# A minibinder against an ABM domain-containing protein

The surface covered by this binder lay in the C-terminal part of a bacterial ABM domain-containing protein. It ran from a helical region rich in charged and polar side chains, across a nonpolar loop of phenylalanine, alanine and proline, to the beginning of a strand.

Target sequence: MIHEIVQITIKPGMEAQFEASVARARPLFLDSKGCHGLNLQRSIEQPSHYALVVAWESLEDHTVHFRQSEAFHQWRGLVSDCFAAPPAIHHVDTVL

Starting binder, 65 residues: SNEEVVRIVDEVVEELGLEDPDMMAMHIDFDFKKQVSKEEADRMTSAQIRAKIHEVAEEVVKRHQ

Co-folded model of the target and the binder:
Amino acid sequence: MIHEIVQITIKPGMEAQFEASVARARPLFLDSKGCHGLNLQRSIEQPSHYALVVAWESLEDHTVHFRQSEAFHQWRGLVSDCFAAPPAIHHVDTVL
Amino acid sequence: SNEEVVRIVDEVVEELGLEDPDMMAMHIDFDFKKQVSKEEADRMTSAQIRAKIHEVAEEVVKRHQ
Repeated sequence: MIHEIVQITIKPGMEAQFEASVARARPLFLDSKGCHGLNLQRSIEQPSHYALVVAWESLEDHTVHFRQSEAFHQWRGLVSDCFAAPPAIHHVDTVL
Repeated sequence: SNEEVVRIVDEVVEELGLEDPDMMAMHIDFDFKKQVSKEEADRMTSAQIRAKIHEVAEEVVKRHQ
């Protein structure tokens, strides 16, 4: 199992809208092949900054199957208006 | 709609054979929305949106050279 980590910067004043949009998008992830969970974490130091953490069974479940799905397009459609900068994505293994 | 814009961005990235397609799509989508308001995009045809996205994609490619 791997985690997708998305670093997101939100336009000031759109934080509540973004959080609501992520909540609406949870089924798009959770119903997707290999998705085991989604957490949205808000930075304490920089309240307009977020980490979206998604658990995937495999890297390909995110980078191939989800990326080619209608759910992916719907997800991006729900949130992309809120971005103050292009999001940054990376993937990690859990070591500990 | 935002969903339509995202689809067209993904199609353009694929057509151009861009490296790091996810990063490129994110930048192209972001720049399009910076240059074209939601209200403007709602009045555009799919062909107009695609033409603008191609223009934005060229700008993003140059920036990453």

Nothing was measured at the bench: every structure and outcome described here was computed. Each candidate carried several swaps in the binder and was compared with the template, meaning the best design up to that point.

## The two helices facing the target

With Met26Gln/His27Tyr, predicted binding came out about equal to that of the starting design, which remained the template. On the binder's second helix, Gln26 rested against target Pro87 and Ile89 as methionine had, and Tyr27 replaced histidine against target Pro86. Both positions appeared to tolerate some variety.

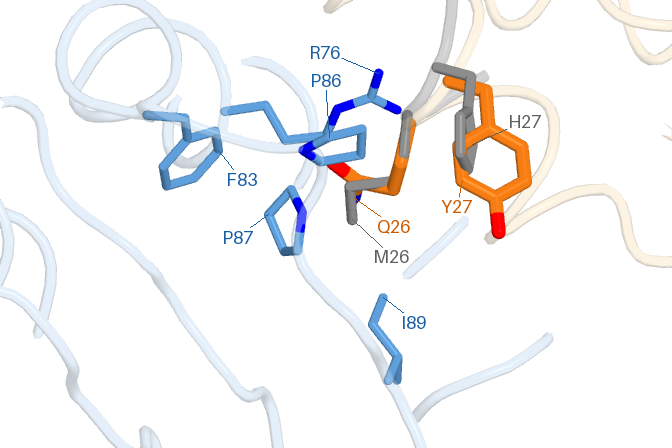
Met26Gln/His27Tyr, with old side chains in gray, new ones in orange, and target residues including Pro86, Pro87 and Ile89 in blue. Throughout, dashed lines are the polar contacts of just the one model drawn; the text follows the consensus of the predictions, so the two can differ.

Modelled affinity after Arg7Tyr/Val9Tyr/Asp10Asn stood far below the template's. On the first helix, binder Arg7 had formed a salt bridge with target Glu70, and binder Asp10 another with target Arg76, which binder Val9 only grazed. The candidate could not be placed reliably, perhaps because it gave up both charge pairs while adding two bulky rings.

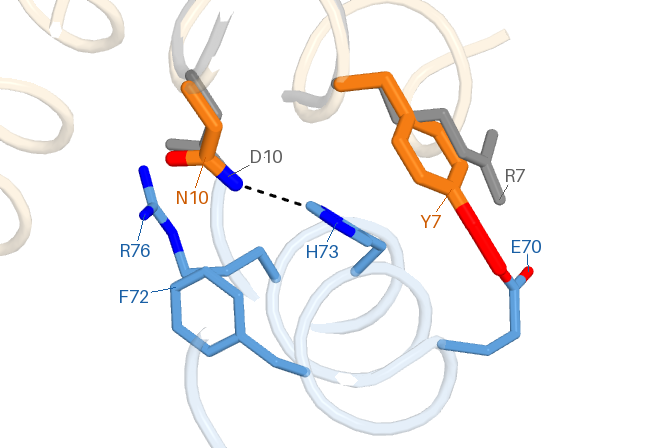
Arg7Tyr and Asp10Asn beside target Glu70, His73 and Arg76.

The Met26Glu/His27Arg/Lys62Ala variant was expected to bind on par with the template and was not kept. Binder Glu26 added a salt bridge to target Arg76 while staying against Pro87 and Ile89, but binder Arg27 hardly reached target Pro86. Gain and loss may have cancelled, since binder position 62 lay outside the interface.

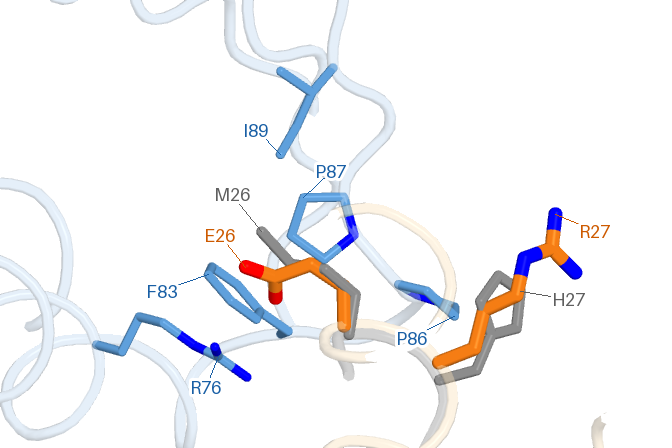
Met26Glu and His27Arg beside target Arg76, Pro86, Pro87 and Ile89.

The binder with Phe30Met/Lys33Arg was a comparable predicted hit, leaving the template unchanged. Met30 covered the same target loop, Phe83 through Pro86, as the ring had, suggesting that another large nonpolar side chain could serve. Binder Arg33 exchanged a hydrogen bond with target Ser80 for a salt bridge with Asp81.

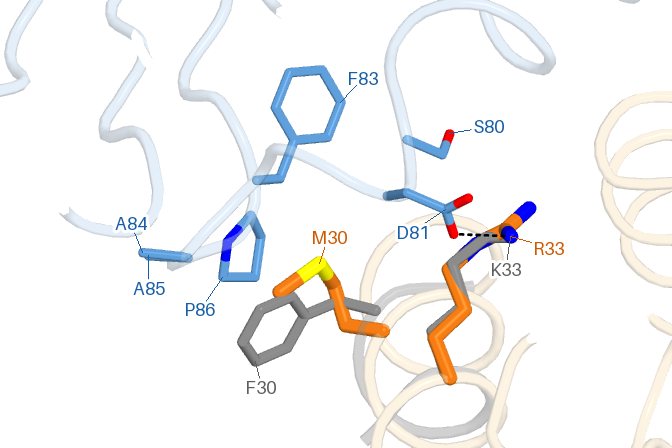
Phe30Met/Lys33Arg beside target Ser80, Asp81 and Phe83 through Pro86.

With Met26Glu/Asp29Leu/Lys33Gln, computed binding came out far stronger, and this candidate became the template. Binder Glu26 again paired with target Arg76, and binder Gln33 hydrogen-bonded to target Asp81 as well as Ser80. Binder Leu29, like the aspartate before it, only brushed target Arg76 and Ser80. Glu26 had appeared earlier without a net gain, so the combination probably mattered; removing Asp29 may have spared it a like charge one helical turn away.

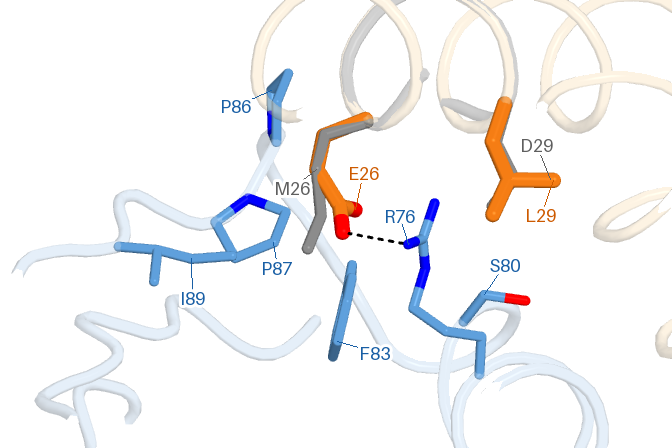
Met26Glu and Asp29Leu beside target Arg76, Ser80 and Pro87.

## Around target His73 and Arg67

Predicted affinity after Glu3Ile/Asp22Met/His54Leu stood below the template's. Ile3 removed a negative charge near target Glu70, and binder Met22 traded a salt bridge with target Arg67 for packing against Thr63, Arg67 and Ile89. Binder position 54 had no lasting target contact, and binder Gln33 lost its bond to target Asp81. The contacts did not single out a cause.

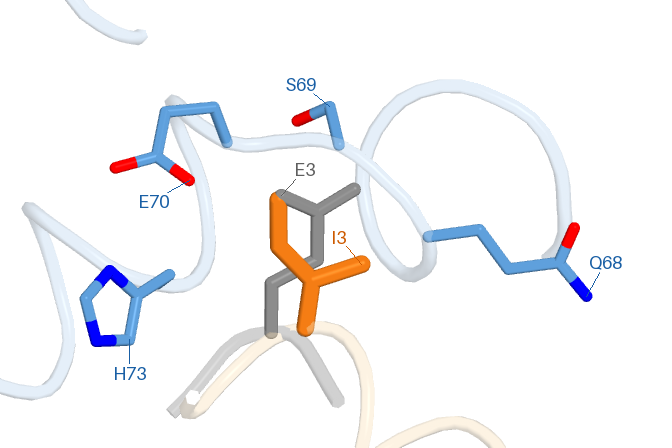
Glu3Ile near target Glu70 and His73, with the old binder laid onto the new pose.

The Val6Glu/Arg63Lys variant was expected to bind far more weakly than the template. Binder Val6 had nestled against target His73 and Arg76; glutamate kept both contacts and hydrogen-bonded to His73. However, binder Asn2 lost its hold on target Gly77 and Asp81, possibly loosening the start of the helix. Binder position 63 stayed clear of the target.

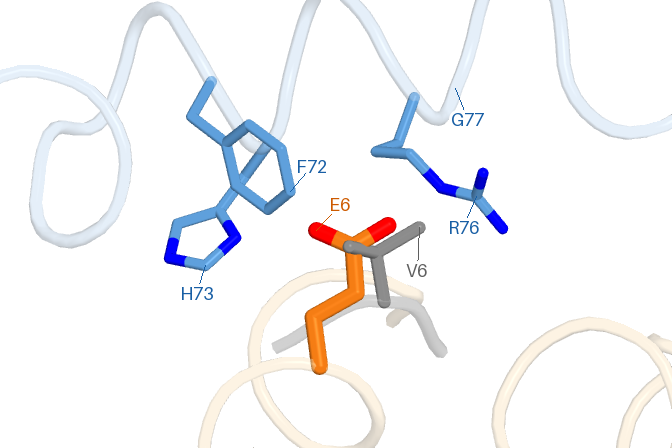
Val6Glu beside target Phe72, His73, Arg76 and Gly77.

The binder with Val6Glu/Glu39Ala was a far weaker predicted hit than the template. Glu6 formed both a hydrogen bond to target His73 and a salt bridge to Arg76, while binder position 39 made no lasting contact. Yet binder Asn2 parted from target Gly77, and binder Glu3 from target Gln74. A new charge pair did not guarantee a better interface.

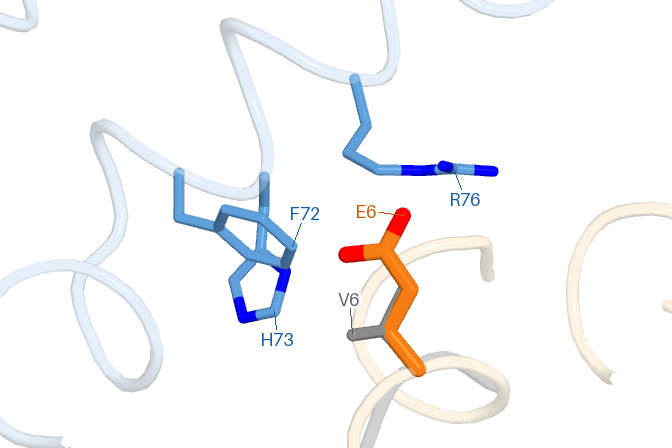
Val6Glu near target Phe72, His73 and Arg76, with the old binder laid onto the new pose.

With Ser1Asn/Asp22Met, modelled binding came out stronger, and both swaps entered the template. Binder Met22 gave up aspartate's salt bridge to target Arg67 and lay against His62, Arg67 and Ile89. A flexible nonpolar chain plausibly suited this patch of histidine ring, arginine stem and isoleucine. Binder position 1 made no steady contact, so Met22 was the likelier contributor, although its earlier appearance showed that it could not carry every combination.

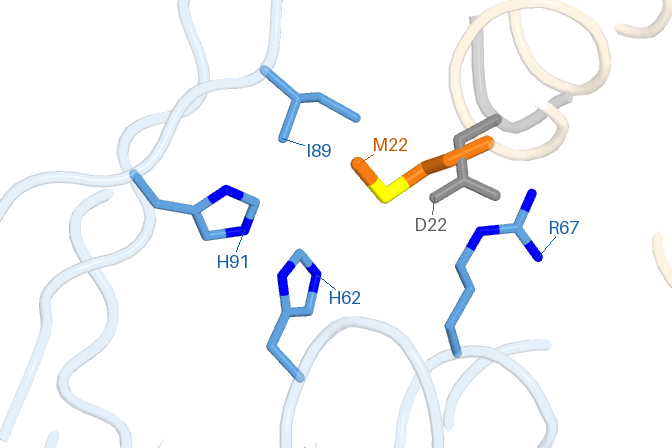
Asp22Met beside target His62, Arg67, Ile89 and His91.

## Target Arg76 and the nonpolar loop

Computed affinity after Val6His/Phe30Leu/Gln33Leu stood far below the template's. No dependable bound arrangement emerged. The swaps altered three contact points at once: valine against target His73 and Arg76, phenylalanine on the target loop, and glutamine's hydrogen bonds to target Ser80, which a leucine side chain cannot make. None could be blamed alone.

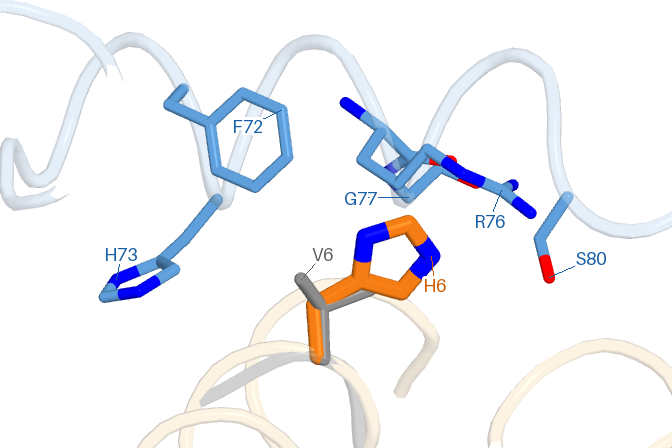
Val6His near target His73, Arg76 and Gly77, with the variant laid onto the earlier design's pose.

The Met23Gly/Leu29Phe/Phe30Val variant was expected to bind far more weakly than the template, and its placement was also uncertain. Binder Met23 had skimmed target Pro87 through Ile89, and binder Leu29 had leaned on target Arg76. Glycine may have destabilized the helix, phenylalanine may have crowded the arginine, and valine was perhaps too short to cover the loop.

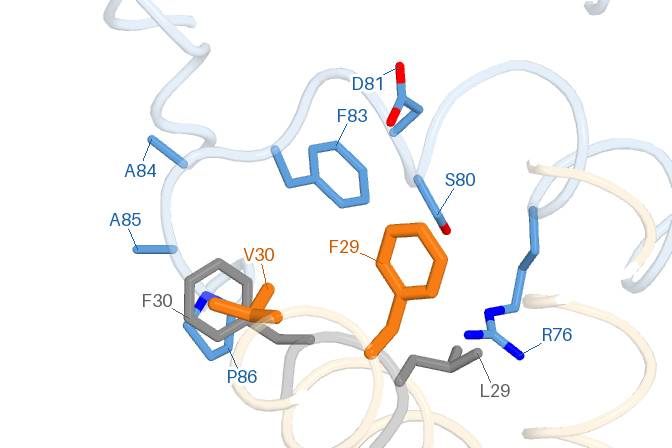
Leu29Phe and Phe30Val beside target Arg76, Ser80 and Phe83 through Pro86.

## The first helix against target Phe72 and His73

The binder with Val6Glu/Lys62Ala was predicted to be a hit comparable to the template and was not carried forward. Glu6 bonded to target His73 and Arg76, while binder Asn2 exchanged target Gly77 and Asp81 for the backbone of His73. Binder Glu26 gained a salt bridge to target Arg67, and binder Ala62 made no steady contact. Glutamate seemed better tolerated in this background, which now included binder Met22.

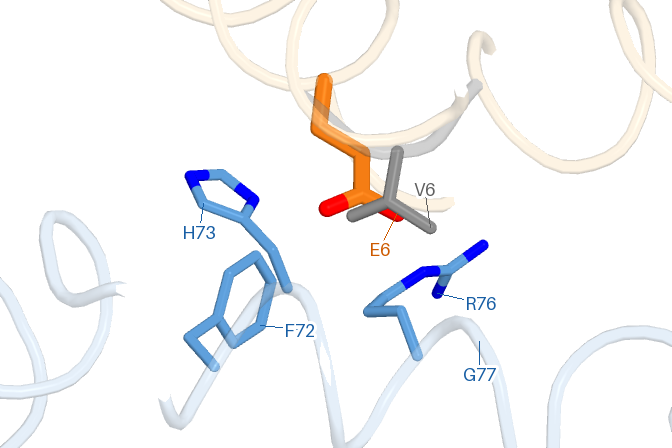
Val6Glu among target Phe72, His73, Arg76 and Gly77.

With Val6Met/Arg7Ile, predicted binding came out far weaker than for the template. Met6 touched target Phe72 and His73 but no longer Arg76, and binder Ile7 could not keep the salt bridge to target Glu70. Binder Glu26 and Leu29 also lost packing against target Arg76, so poorer coverage of that arginine may have compounded the missing charge pair.

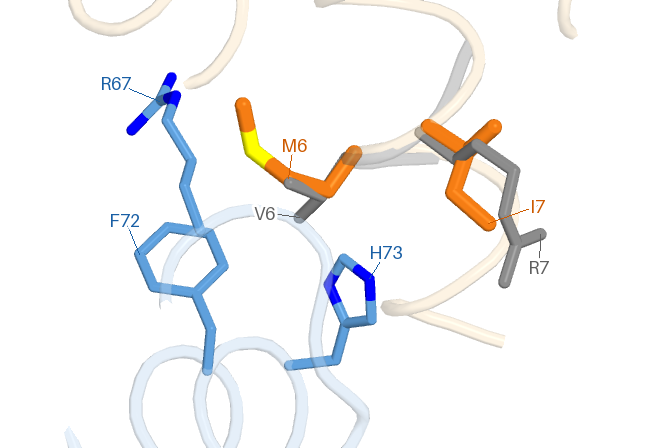
Val6Met/Arg7Ile near target Arg67, Phe72 and His73, with the old binder laid onto the new pose.

Modelled affinity after Glu3Ile/Val6Glu stood above the template's, and this candidate replaced it. The binder shifted, setting Glu6 against target Phe72, His73 and Arg76, with a hydrogen bond to the histidine and a salt bridge to the arginine. Binder Asn2 let go of target Gly77 and Asp81, while binder Asp10 and Glu26 engaged target Arg67. Binder Ile3 scarcely met target His73, so its role may have been to remove an acid near target Glu70 as another arrived one turn along the binder helix.

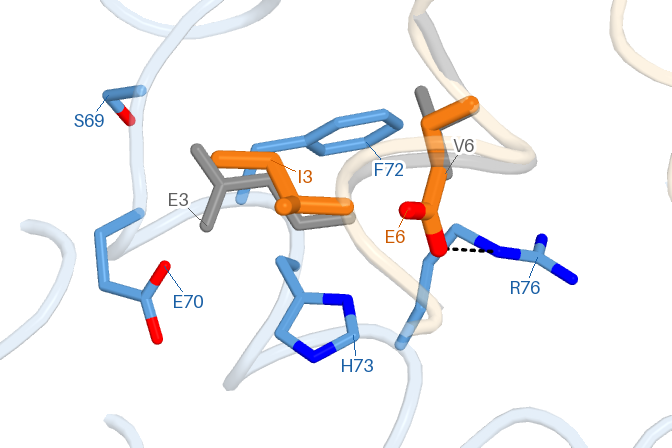
Glu3Ile/Val6Glu near target Glu70, Phe72, His73 and Arg76, with the old binder laid onto the new pose.

## Across the target's helices and loop

The Asp10Ile/Phe30Tyr variant was expected to bind more weakly than the template. Ile10 still touched target Arg67 but lacked aspartate's salt bridge to it. Binder Tyr30 kept the loop contacts and added a hydrogen bond to the backbone of target Ala84. Meanwhile, target Arg76 switched its salt bridge from binder Glu6 to Glu26. The gains apparently did not cover the losses.

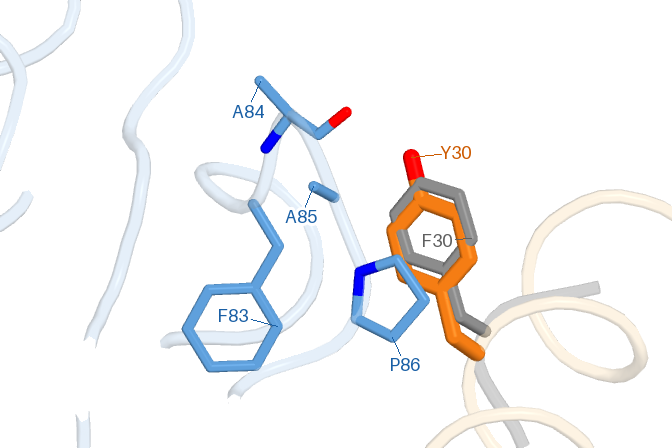
Phe30Tyr beside target Phe83, Ala84, Ala85 and Pro86.

The binder with Glu6Arg/Gln33Tyr was a far weaker predicted hit than the template and found no trustworthy position on the target. Arg6 put a positive charge where glutamate had paired with target Arg76, presumably inviting repulsion. Tyrosine replaced a slimmer glutamine that had hydrogen-bonded to target Arg76, Ser80 and Asp81.

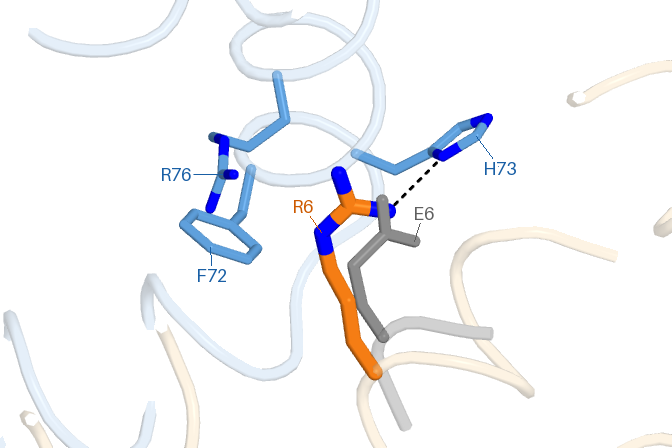
Glu6Arg beside target Phe72, His73 and Arg76.

With Ile3Glu/Glu6Val/Arg63Lys, computed binding came out weaker than for the template. Binder Asn2 recovered target Gly77 and Asp81, but binder Glu3 again sat near the like charge of target Glu70, and valine offered target His73 and Arg76 only packing. Since binder position 63 stayed off the interface, this reversal supported the value of Ile3 and Glu6 as a pair.

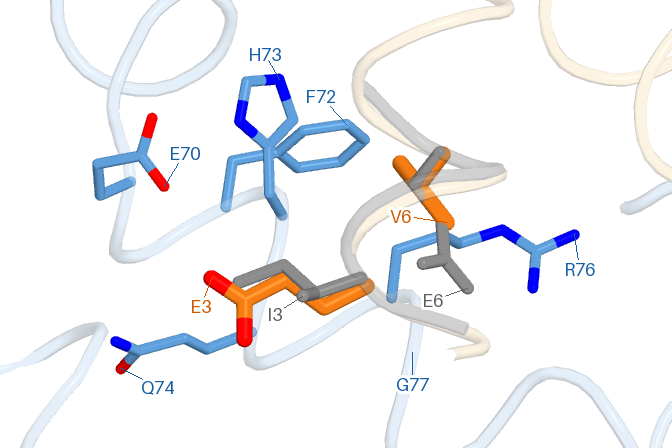
Ile3Glu and Glu6Val near target Glu70, His73 and Arg76, with the old binder laid onto the new pose.

## The interface as a whole

The best design was the template formed by Glu3Ile/Val6Glu. It carried Ser1Asn/Glu3Ile/Val6Glu/Asp22Met/Met26Glu/Asp29Leu/Lys33Gln, had a confidently modelled interface, and was predicted to bind far better than the start.

Final sequence: NNIEVERIVDEVVEELGLEDPMMMAEHILFDFQKQVSKEEADRMTSAQIRAKIHEVAEEVVKRHQ

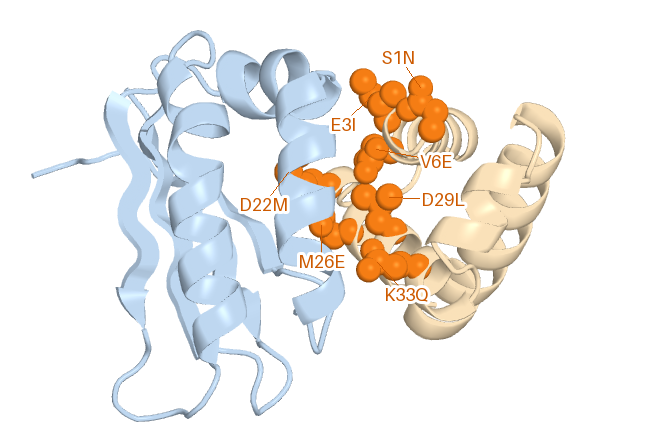
The final complex, with the target in pale blue, the binder in pale orange, and side chains that differ from the start as orange spheres.

The predictions favored acidic side chains facing the target's arginines: binder Glu6 at target Arg76, and binder Asp10 and Glu26 at target Arg67. Around these they favored nonpolar packing, with binder Met22 by target His62 and Ile89, binder Leu29 along target Arg76, and a large residue such as phenylalanine or methionine at binder position 30, over the loop. Binder position 33 suited a hydrogen-bonding side chain such as glutamine facing target Ser80 and Asp81, with binder Lys38 supplying a countercharge to that aspartate.

The predictions disfavored combinations that removed the charges at binder positions 7 or 10, put histidine, methionine or arginine at 6, shortened 30 to leucine or valine, or placed leucine or tyrosine at 33, though none of these swaps was tested alone. Even favored residues depended on their surroundings: binder Glu6 accompanied a predicted gain only once Met22 was present and isoleucine had replaced the acid at position 3.